# Editing a minibinder against Clostridial CheW

The surface this 84-residue minibinder covered on the Clostridial chemotaxis protein CheW consisted of an exposed strand edge, a neighbouring hydrophobic patch and several surrounding arginines. All structures and outcomes described here were computed, and none was measured.

Target sequence: MKEIQVVAFNLAKEEYAIDILAVQEIIRPTAITRVPKAPSYIEGVINLRGNVVPVVNLRHRFGLKEEEQTETSRVIILIINDMKIGITVDNVTEVIRIKEEDIEVPDLSDSLDQRFVQGVGKYNGRLLLLLDLEEILELTT

Starting binder: GPTFLDKNGKELILKKFKDNKYLKNSIVYFTIDDDYVDLKIKFPSGKILERSIGAIDFLGTDDPTEIPEKTLEFWSGQFEKYRQ

Folding the sequences together gives this model.
Amino acid sequence: MKEIQVVAFNLAKEEYAIDILAVQEIIRPTAITRVPKAPSYIEGVINLRGNVVPVVNLRHRFGLKEEEQTETSRVIILIINDMKIGITVDNVTEVIRIKEEDIEVPDLSDSLDQRFVQGVGKYNGRLLLLLDLEEILELTT
Amino acid sequence: GPTFLDKNGKELILKKFKDNKYLKNSIVYFTIDDDYVDLKIKFPSGKILERSIGAIDFLGTDDPTEIPEKTLEFWSGQFEKYRQ
């Protein structure tokens, strides 16, 4: 019986999930230094204990309405292919275990998010959109 | 089994994780401060896993006696991959 462990978080009105294997840190928002000529979904960079880490604006990447950060806003620091990348989320809800049998292939016809969503997890009456981080961050060829 | 240590080197007893197969023969360090809980795991291979989370906002506790096990619960999905 195979399970995956995911970090659940909110962005706008939806709940998303990312594989725990990609997560290194979860921090409060910090000052972001803009990078001229970066792709529009790159908010900028932060200094994380002497490391320069780019921060991706997921709302912009998903075409969602921009909103101001709040007290619950968090930055999830990811490690993917040995690179550190931050994503800003509206809040982190919890870490959950989802059985592979409770993950369905998404049917998001004509949605830009379909390639960013690798599955829909069902957990305690909630639907969580399991993200494909490599597609979102353009790390695949 | 694993050895669990606080920042001062004092051994902690963590019942839920004492028999965890991915932590066998590992040394696990916790550093808890005002804003963060740092976790460091030295696996038998010599590989090191370091993780950090905000201590209060989503562990469901700020009780220092509960933080080590809740931190391990949070990161437990990573132990198998990084033990290699």
């Amino acid at each position: 019986m195979k399970e995956i462990q995911v970090v659940a978080f909110n962005l706008a009105k939806e709940e998303y999930a990312i594989d725990i294997l990609a997560v290194q840190e979860i921090i409060r928002p910090t000052a972001i230094t803009r990078v001229p000529k970066a792709p529009s979904y790159i908010e900028g960079v932060i200094n994380l204990r002497g490391n320069v880490v780019p921060v991706v604006n997921l709302r912009h990447r998903f075409g969602l309405k921009e909103e101001e950060q709040t007290e619950t806003s968090r930055v999830i620091i990811l490690i993917i292919n040995d690179m550190k990348i931050g994503i800003t989320v509206d809040n982190v809800t919890e870490v959950i275990r989802i059985k592979e049998e409770d993950i369905e292939v998404p049917d998001l016809s004509d949605s830009l998010d379909q390639r960013f969503v690798q599955g829909v997890g069902k957990y305690n009456g909630r639907l969580l959109l399991l993200l494909d981080l490599e597609e979102i961050l353009e790390l695949t060829t | 089994g694993p050895t669990f240590l606080d920042k001062n080197g004092k051994e902690l007893i963590l019942k839920k994780f004492k028999d965890n197969k991915y932590l066998k023969n590992s040394i696990v360090y916790f550093t808890i401060d005002d804003d963060y809980v740092d976790l460091k795991i030295k696996f038998p291979s010599g590989k090191i896993l370091e993780r950090s989370i905000g201590a209060i906002d989503f562990l469901g506790t700020d009780d220092p006696t509960e933080i080590p096990e809740k931190t391990l619960e949070f990161w437990s999905g990573q132990f198998e991959k990084y033990r290699q």

Initially, binder strand 4 and the following loop ran along target Q24 to I26, while binder helix 1 covered target I20, L21 and V95. Each trial edited the parent sequence, meaning the best design so far, and was compared with it.

## Trial 1: G to L at position 77, K to W at position 81

This variant sharply reduced predicted binding and was dropped. In the parent helix, G77 made a backbone hydrogen bond to target Q5, and K81 rested on target L21. The variant could not be placed reliably. Leucine may have crowded a close approach that glycine allowed, though neither edit was tested alone.

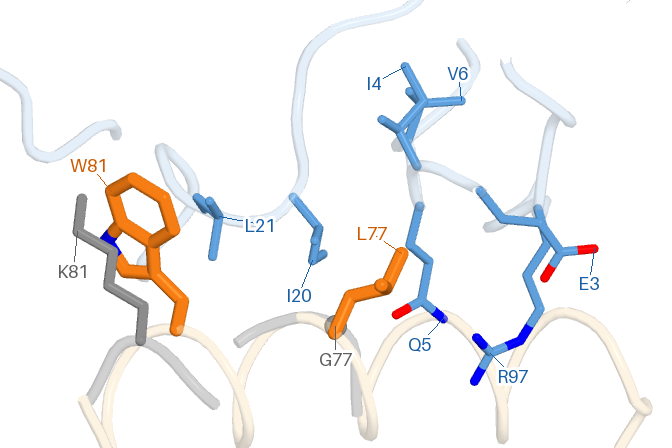
G to L at position 77 and K to W at position 81, overlaid on the parent pose near target Q5 and L21, with old side chains gray, new ones orange and target residues blue. Dashes in these pictures mark polar contacts in a single prediction; some don't hold up in repeat predictions, and the text doesn't count them.

## Trial 2: D to S at position 57, F to Y at position 74

These edits destabilized the modelled complex and were discarded. Binder loop residue D57 had paired with target R74, and helix residue F74 had lain against target I26 and V95. No dependable pose emerged, but losing a charge or pushing a hydroxyl into a greasy patch could explain the decline.

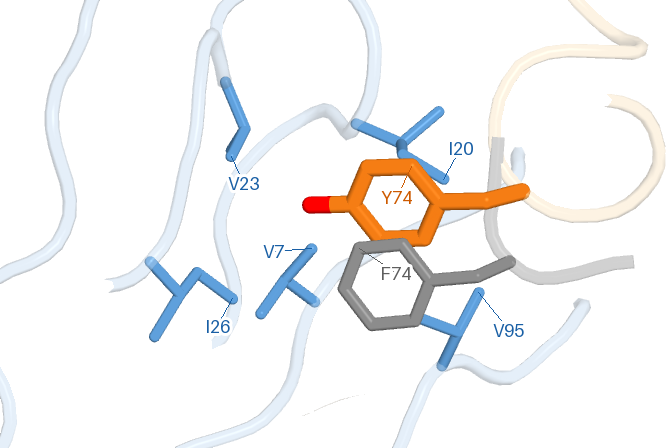
F to Y at position 74, beside target I20, I26 and V95.

## Trial 3: W to F at position 75, Q to A at position 78

For predicted binding, this pair was beneficial, and both edits entered the parent sequence. In the binder helix, W75 had touched target I20, V23 and Q24, whereas F75 kept only I20. A78 gave up glutamine's hydrogen bonds to the backbone of target I20 and V23 and merely grazed the surface.

Elsewhere, binder D38 gained a salt bridge to target R49, while binder E50 and R51 gained hydrogen bonds to target Q24 and L21, respectively. Binder F58 left target I26. The smaller helix residues perhaps let the strands settle closer.

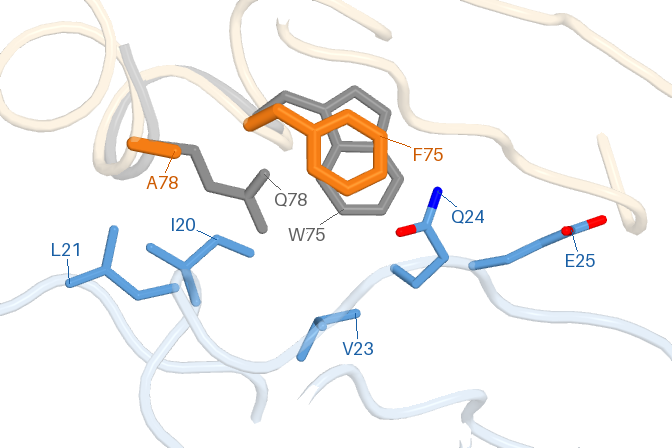
W to F at position 75 and Q to A at position 78, near target I20, L21, V23 and Q24.

## Trial 4: F to M at position 58, F to E at position 74

The prediction was a much worse binder, so the parent stayed. Binder F58 had contacted target V92, and F74 had covered target I20, I26 and V95. The variant's placement was uncertain, but burying a carboxylate among those hydrophobic residues would probably be costly.

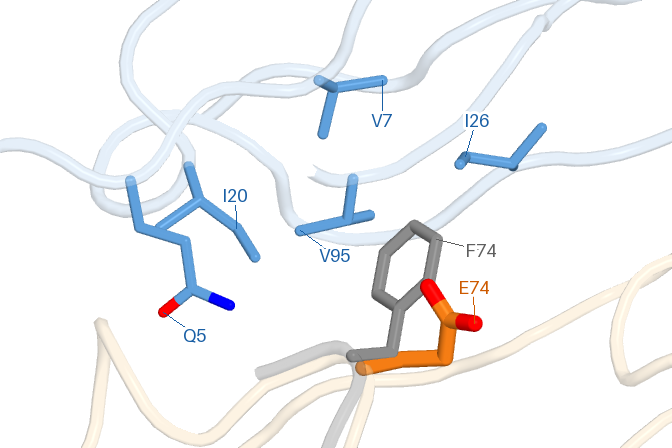
F to E at position 74, among target I20, I26 and V95.

## Trial 5: D to N at position 35, S to Y at position 52

Predicted binding deteriorated, and neither edit was kept. Neutral N35 lost the binder loop's salt bridge to target R28. On strand 4, Y52 added contacts with target I26 and I27 but lacked serine's hydrogen bond to target R49, which also parted from binder D38. The added contacts apparently did not repay the lost arginine interactions.

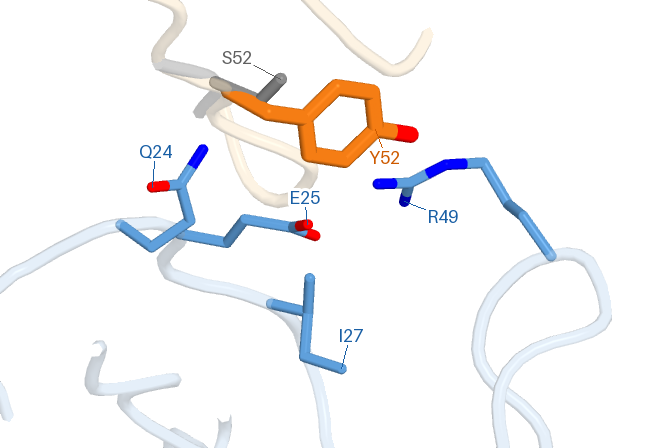
S to Y at position 52, near target E25, I27 and R49.

## Trial 6: S to Q at position 76, G to H at position 77

Computed affinity fell far below the parent's, and the edits were dropped. Binder S76 had hydrogen-bonded to target R97, and the G77 backbone to target Q5. As in trial 1, enlarging position 77 came with no reliable pose, suggesting little room beside this helical turn.

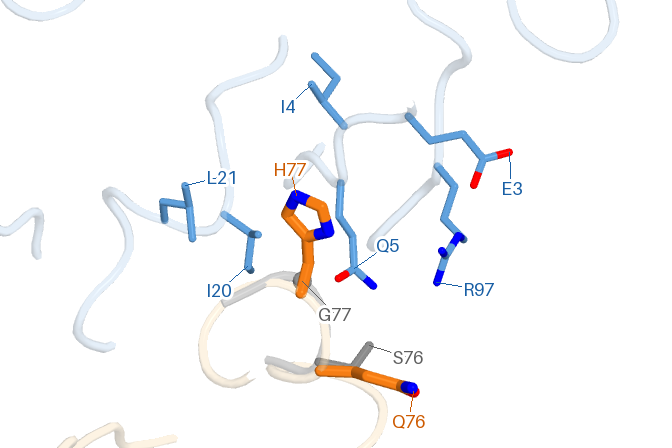
S to Q at position 76 and G to H at position 77, beside target Q5 and R97.

## Trial 7: D to W at position 38, R to Y at position 51

This variant greatly reduced expected binding and was set aside. On the binder strands, D38 had paired with target R49, while R51 hydrogen-bonded to the backbone of target L21 and V23. The new contacts were unresolved, but aromatics would supply neither the negative charge nor arginine's array of donors.

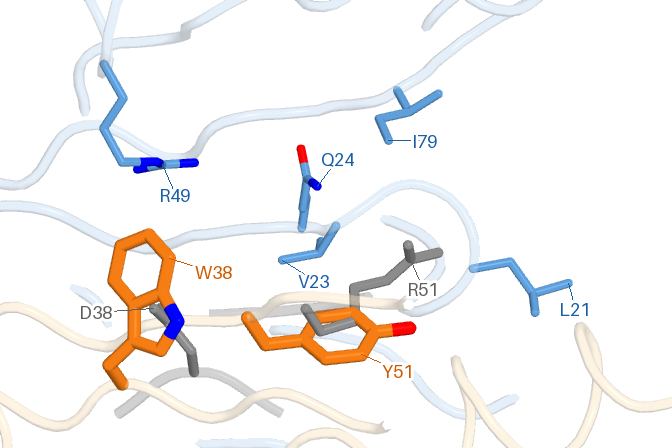
D to W at position 38 and R to Y at position 51, near target L21, V23 and R49.

## Trial 8: D to G at position 35, S to Q at position 76

The outcome was a strongly destabilized modelled complex, leaving the parent unchanged. Binder D35 and S76 had engaged target R28 and R97, respectively. No convincing pose remained, and disturbing either arginine contact could have contributed.

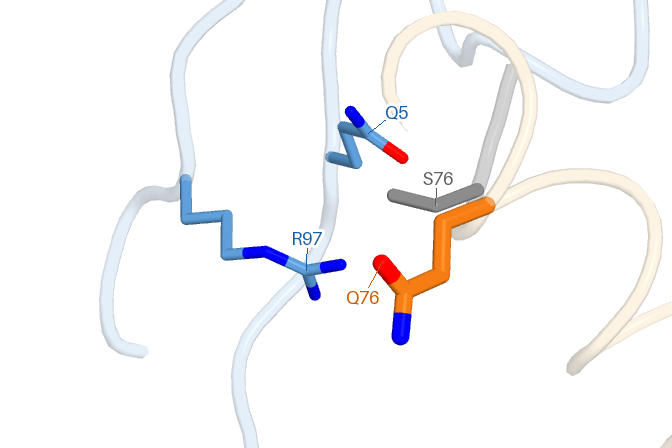
S to Q at position 76, beside target Q5 and R97.

## Trial 9: R to M at position 51, F to Y at position 74

As far as predicted binding went, this pair was very detrimental and was discarded. Methionine could not replace binder R51's hydrogen bonds to the target backbone, and tyrosine again added polarity where binder F74 had met target I26 and V95. Without a trustworthy pose, both explanations remained inferences.

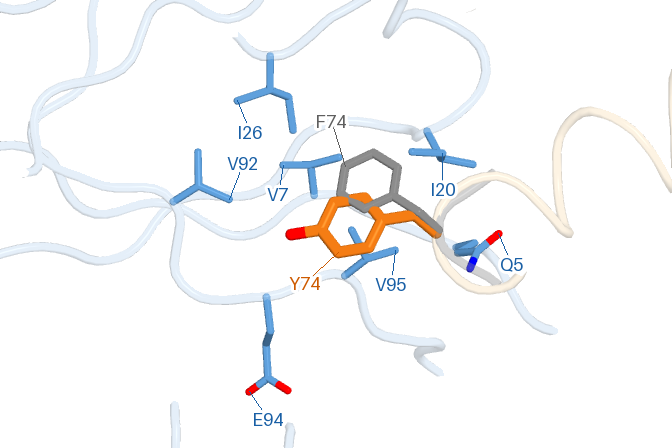
F to Y at position 74, near target Q5, I20, I26 and V95.

## Trial 10: D to Q at position 38, R to M at position 51

This was probably a far worse binder, by the prediction, and was not retained. Its position on CheW was unclear. Although gentler than the aromatics of trial 7, these replacements also removed the charged groups facing target R49, L21 and V23, suggesting that chemistry mattered beyond bulk.

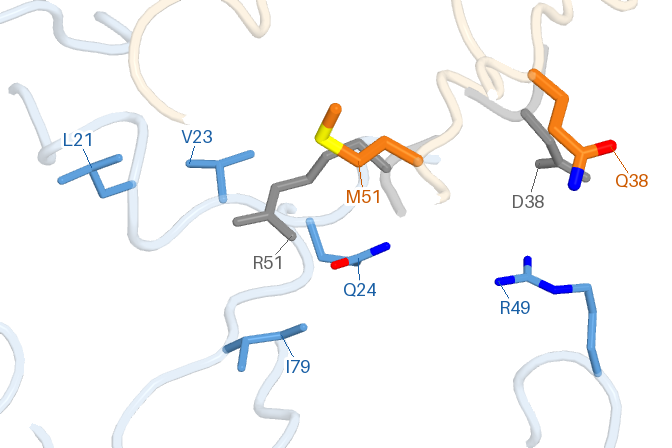
D to Q at position 38 and R to M at position 51, near target L21, V23 and R49.

## Trial 11: Y to H at position 36, G to N at position 54

Expected binding deteriorated badly, so the parent stood. Binder Y36, on strand 3, had only brushed target R49, while loop residue G54 paired backbone to backbone with target I26. Asparagine may have disrupted that pairing, though no reliable pose showed it.

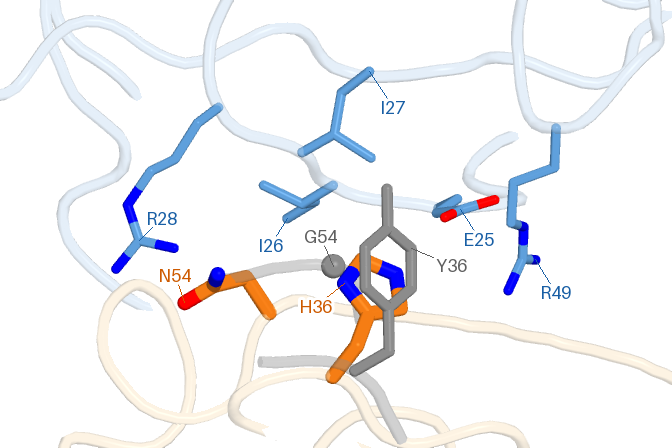
Y to H at position 36 and G to N at position 54, overlaid on the parent pose near target I26 and R49.

## Trial 12: F to M at position 74, F to I at position 79

Predicted affinity increased, and both helix edits were carried forward. Binder M74 kept the contacts with target Q5, I26 and V95 but lost I20, while binder F58 gained packing against target I26, E94 and V95. Flexible, nonpolar methionine may have made room for that loop. Position 79 made no lasting target contact before or after, but could have contributed indirectly.

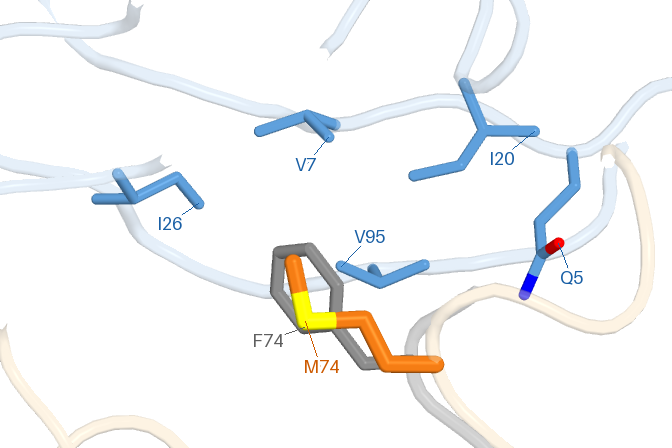
F to M at position 74, among target Q5, I20, I26 and V95.

## Trial 13: E to R at position 50, A to Q at position 55

This variant cut predicted binding severely and was dropped. Binder R50 preserved the backbone hydrogen bond to target Q24. Binder Q55 reached target R74 but lost alanine's backbone pairing with target I26 and its packing on I27. The salt bridge from binder D38 to target R49 also vanished. Weakened pairing, or extra positive charge near an arginine-rich surface, may have been responsible.

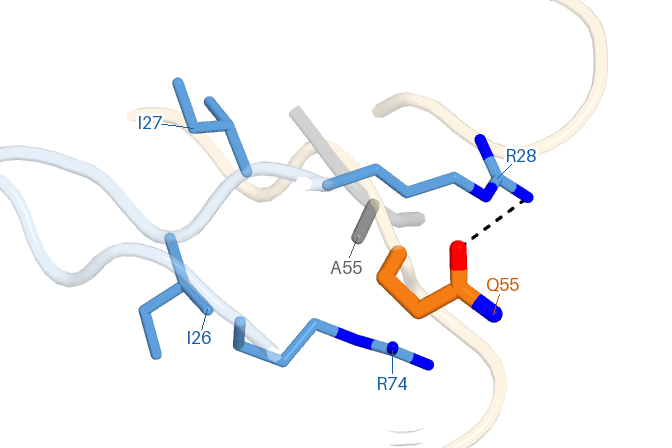
A to Q at position 55, near target I26, I27, R28 and R74.

## Trial 14: R to I at position 51, I to W at position 53

These strand 4 edits heavily destabilized the computed complex and were discarded. Isoleucine could not make binder R51's side-chain hydrogen bonds, and tryptophan added bulk where binder I53 had skimmed target E25 and I26. As with every replacement of R51, no dependable pose resulted.

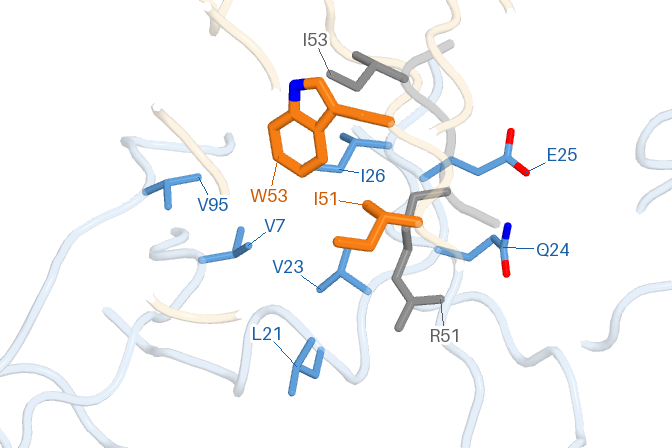
R to I at position 51 and I to W at position 53, near target L21, V23, E25 and I26.

## Trial 15: I to V at position 56, D to E at position 57

For modelled binding, these loop edits were detrimental and were not kept. Binder V56 lost isoleucine's faint contact with target R28, while E57 retained the salt bridge to R28 and added another to target R74. The contacts did not explain the decline.

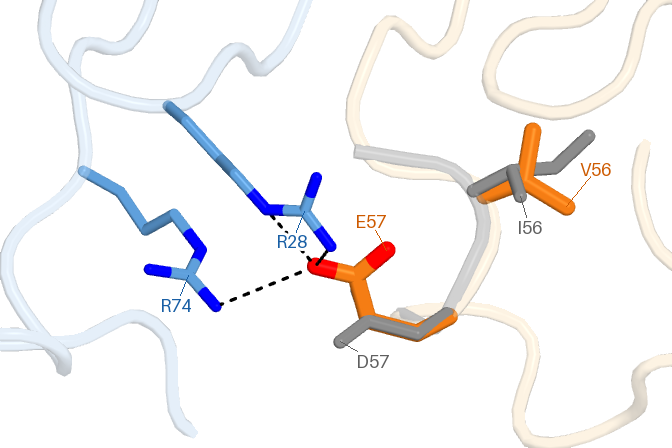
I to V at position 56 and D to E at position 57, beside target R28 and R74.

## Trial 16: F to L at position 58, K to Y at position 81

The prediction was a better binder, which became the parent sequence. Binder L58 kept target I26 and V92 but released E94 and V95, and Y81 lay on target L21 as lysine had. Binder Y36 gained a hydrogen bond to target E25 and packing against E25 and R49, while binder A55 and M74 lost contacts with target I26. The benefit may have come from this wider resettling, and neither edit could be credited alone.

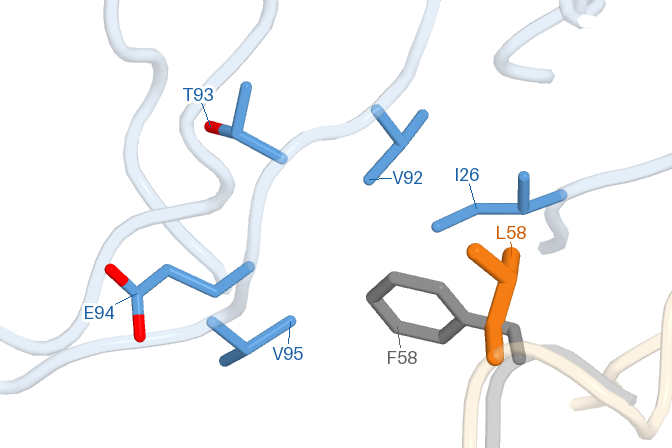
F to L at position 58, near target I26, V92, E94 and V95.

## Trial 17: S to N at position 76, E to M at position 80

Predicted binding deteriorated steeply, and the parent was retained. Binder S76 and E80 had held target R97 through a hydrogen bond and a salt bridge. N76 scarcely reached it and M80 made no persistent contact, so the helix probably lost a polar anchor.

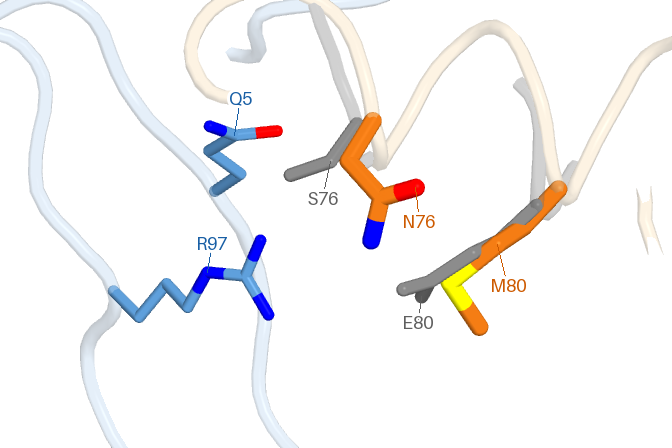
S to N at position 76 and E to M at position 80, beside target Q5 and R97.

## The resulting design and what CheW wants

The best design came from trial 16, combined the edits of trials 3, 12 and 16, and was predicted to bind far better than the start.

Final binder: GPTFLDKNGKELILKKFKDNKYLKNSIVYFTIDDDYVDLKIKFPSGKILERSIGAIDLLGTDDPTEIPEKTLEMFSGAIEYYRQ

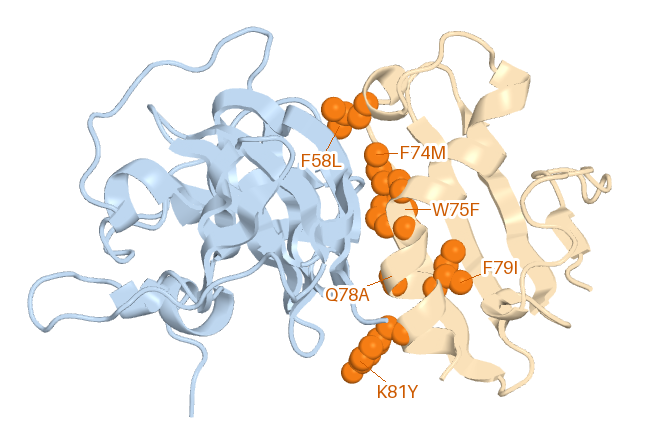
The whole final complex, with the target pale blue, the binder pale orange and side chains that differ from the start as orange spheres.

The predictions favored backbone pairing from binder S52 and G54 to target Q24 and I26, with binder R51 donating hydrogen bonds to the adjacent target backbone. They also favored acidic partners for the target's arginines: binder D35 and D57 for R28, D57 for R74, D38 for R49, and E80, helped by S76, for R97. Over the hydrophobic patch, the preferred binder combination was nonpolar L58, M74 and F75, small A78 and aromatic Y81.

Because edits came in pairs, single-position lessons remained inferences. The predictions argued against enlarging binder G54, A55, S76 or G77, putting polar groups at position 74, replacing R51, or neutralizing the acids that faced the target's arginines.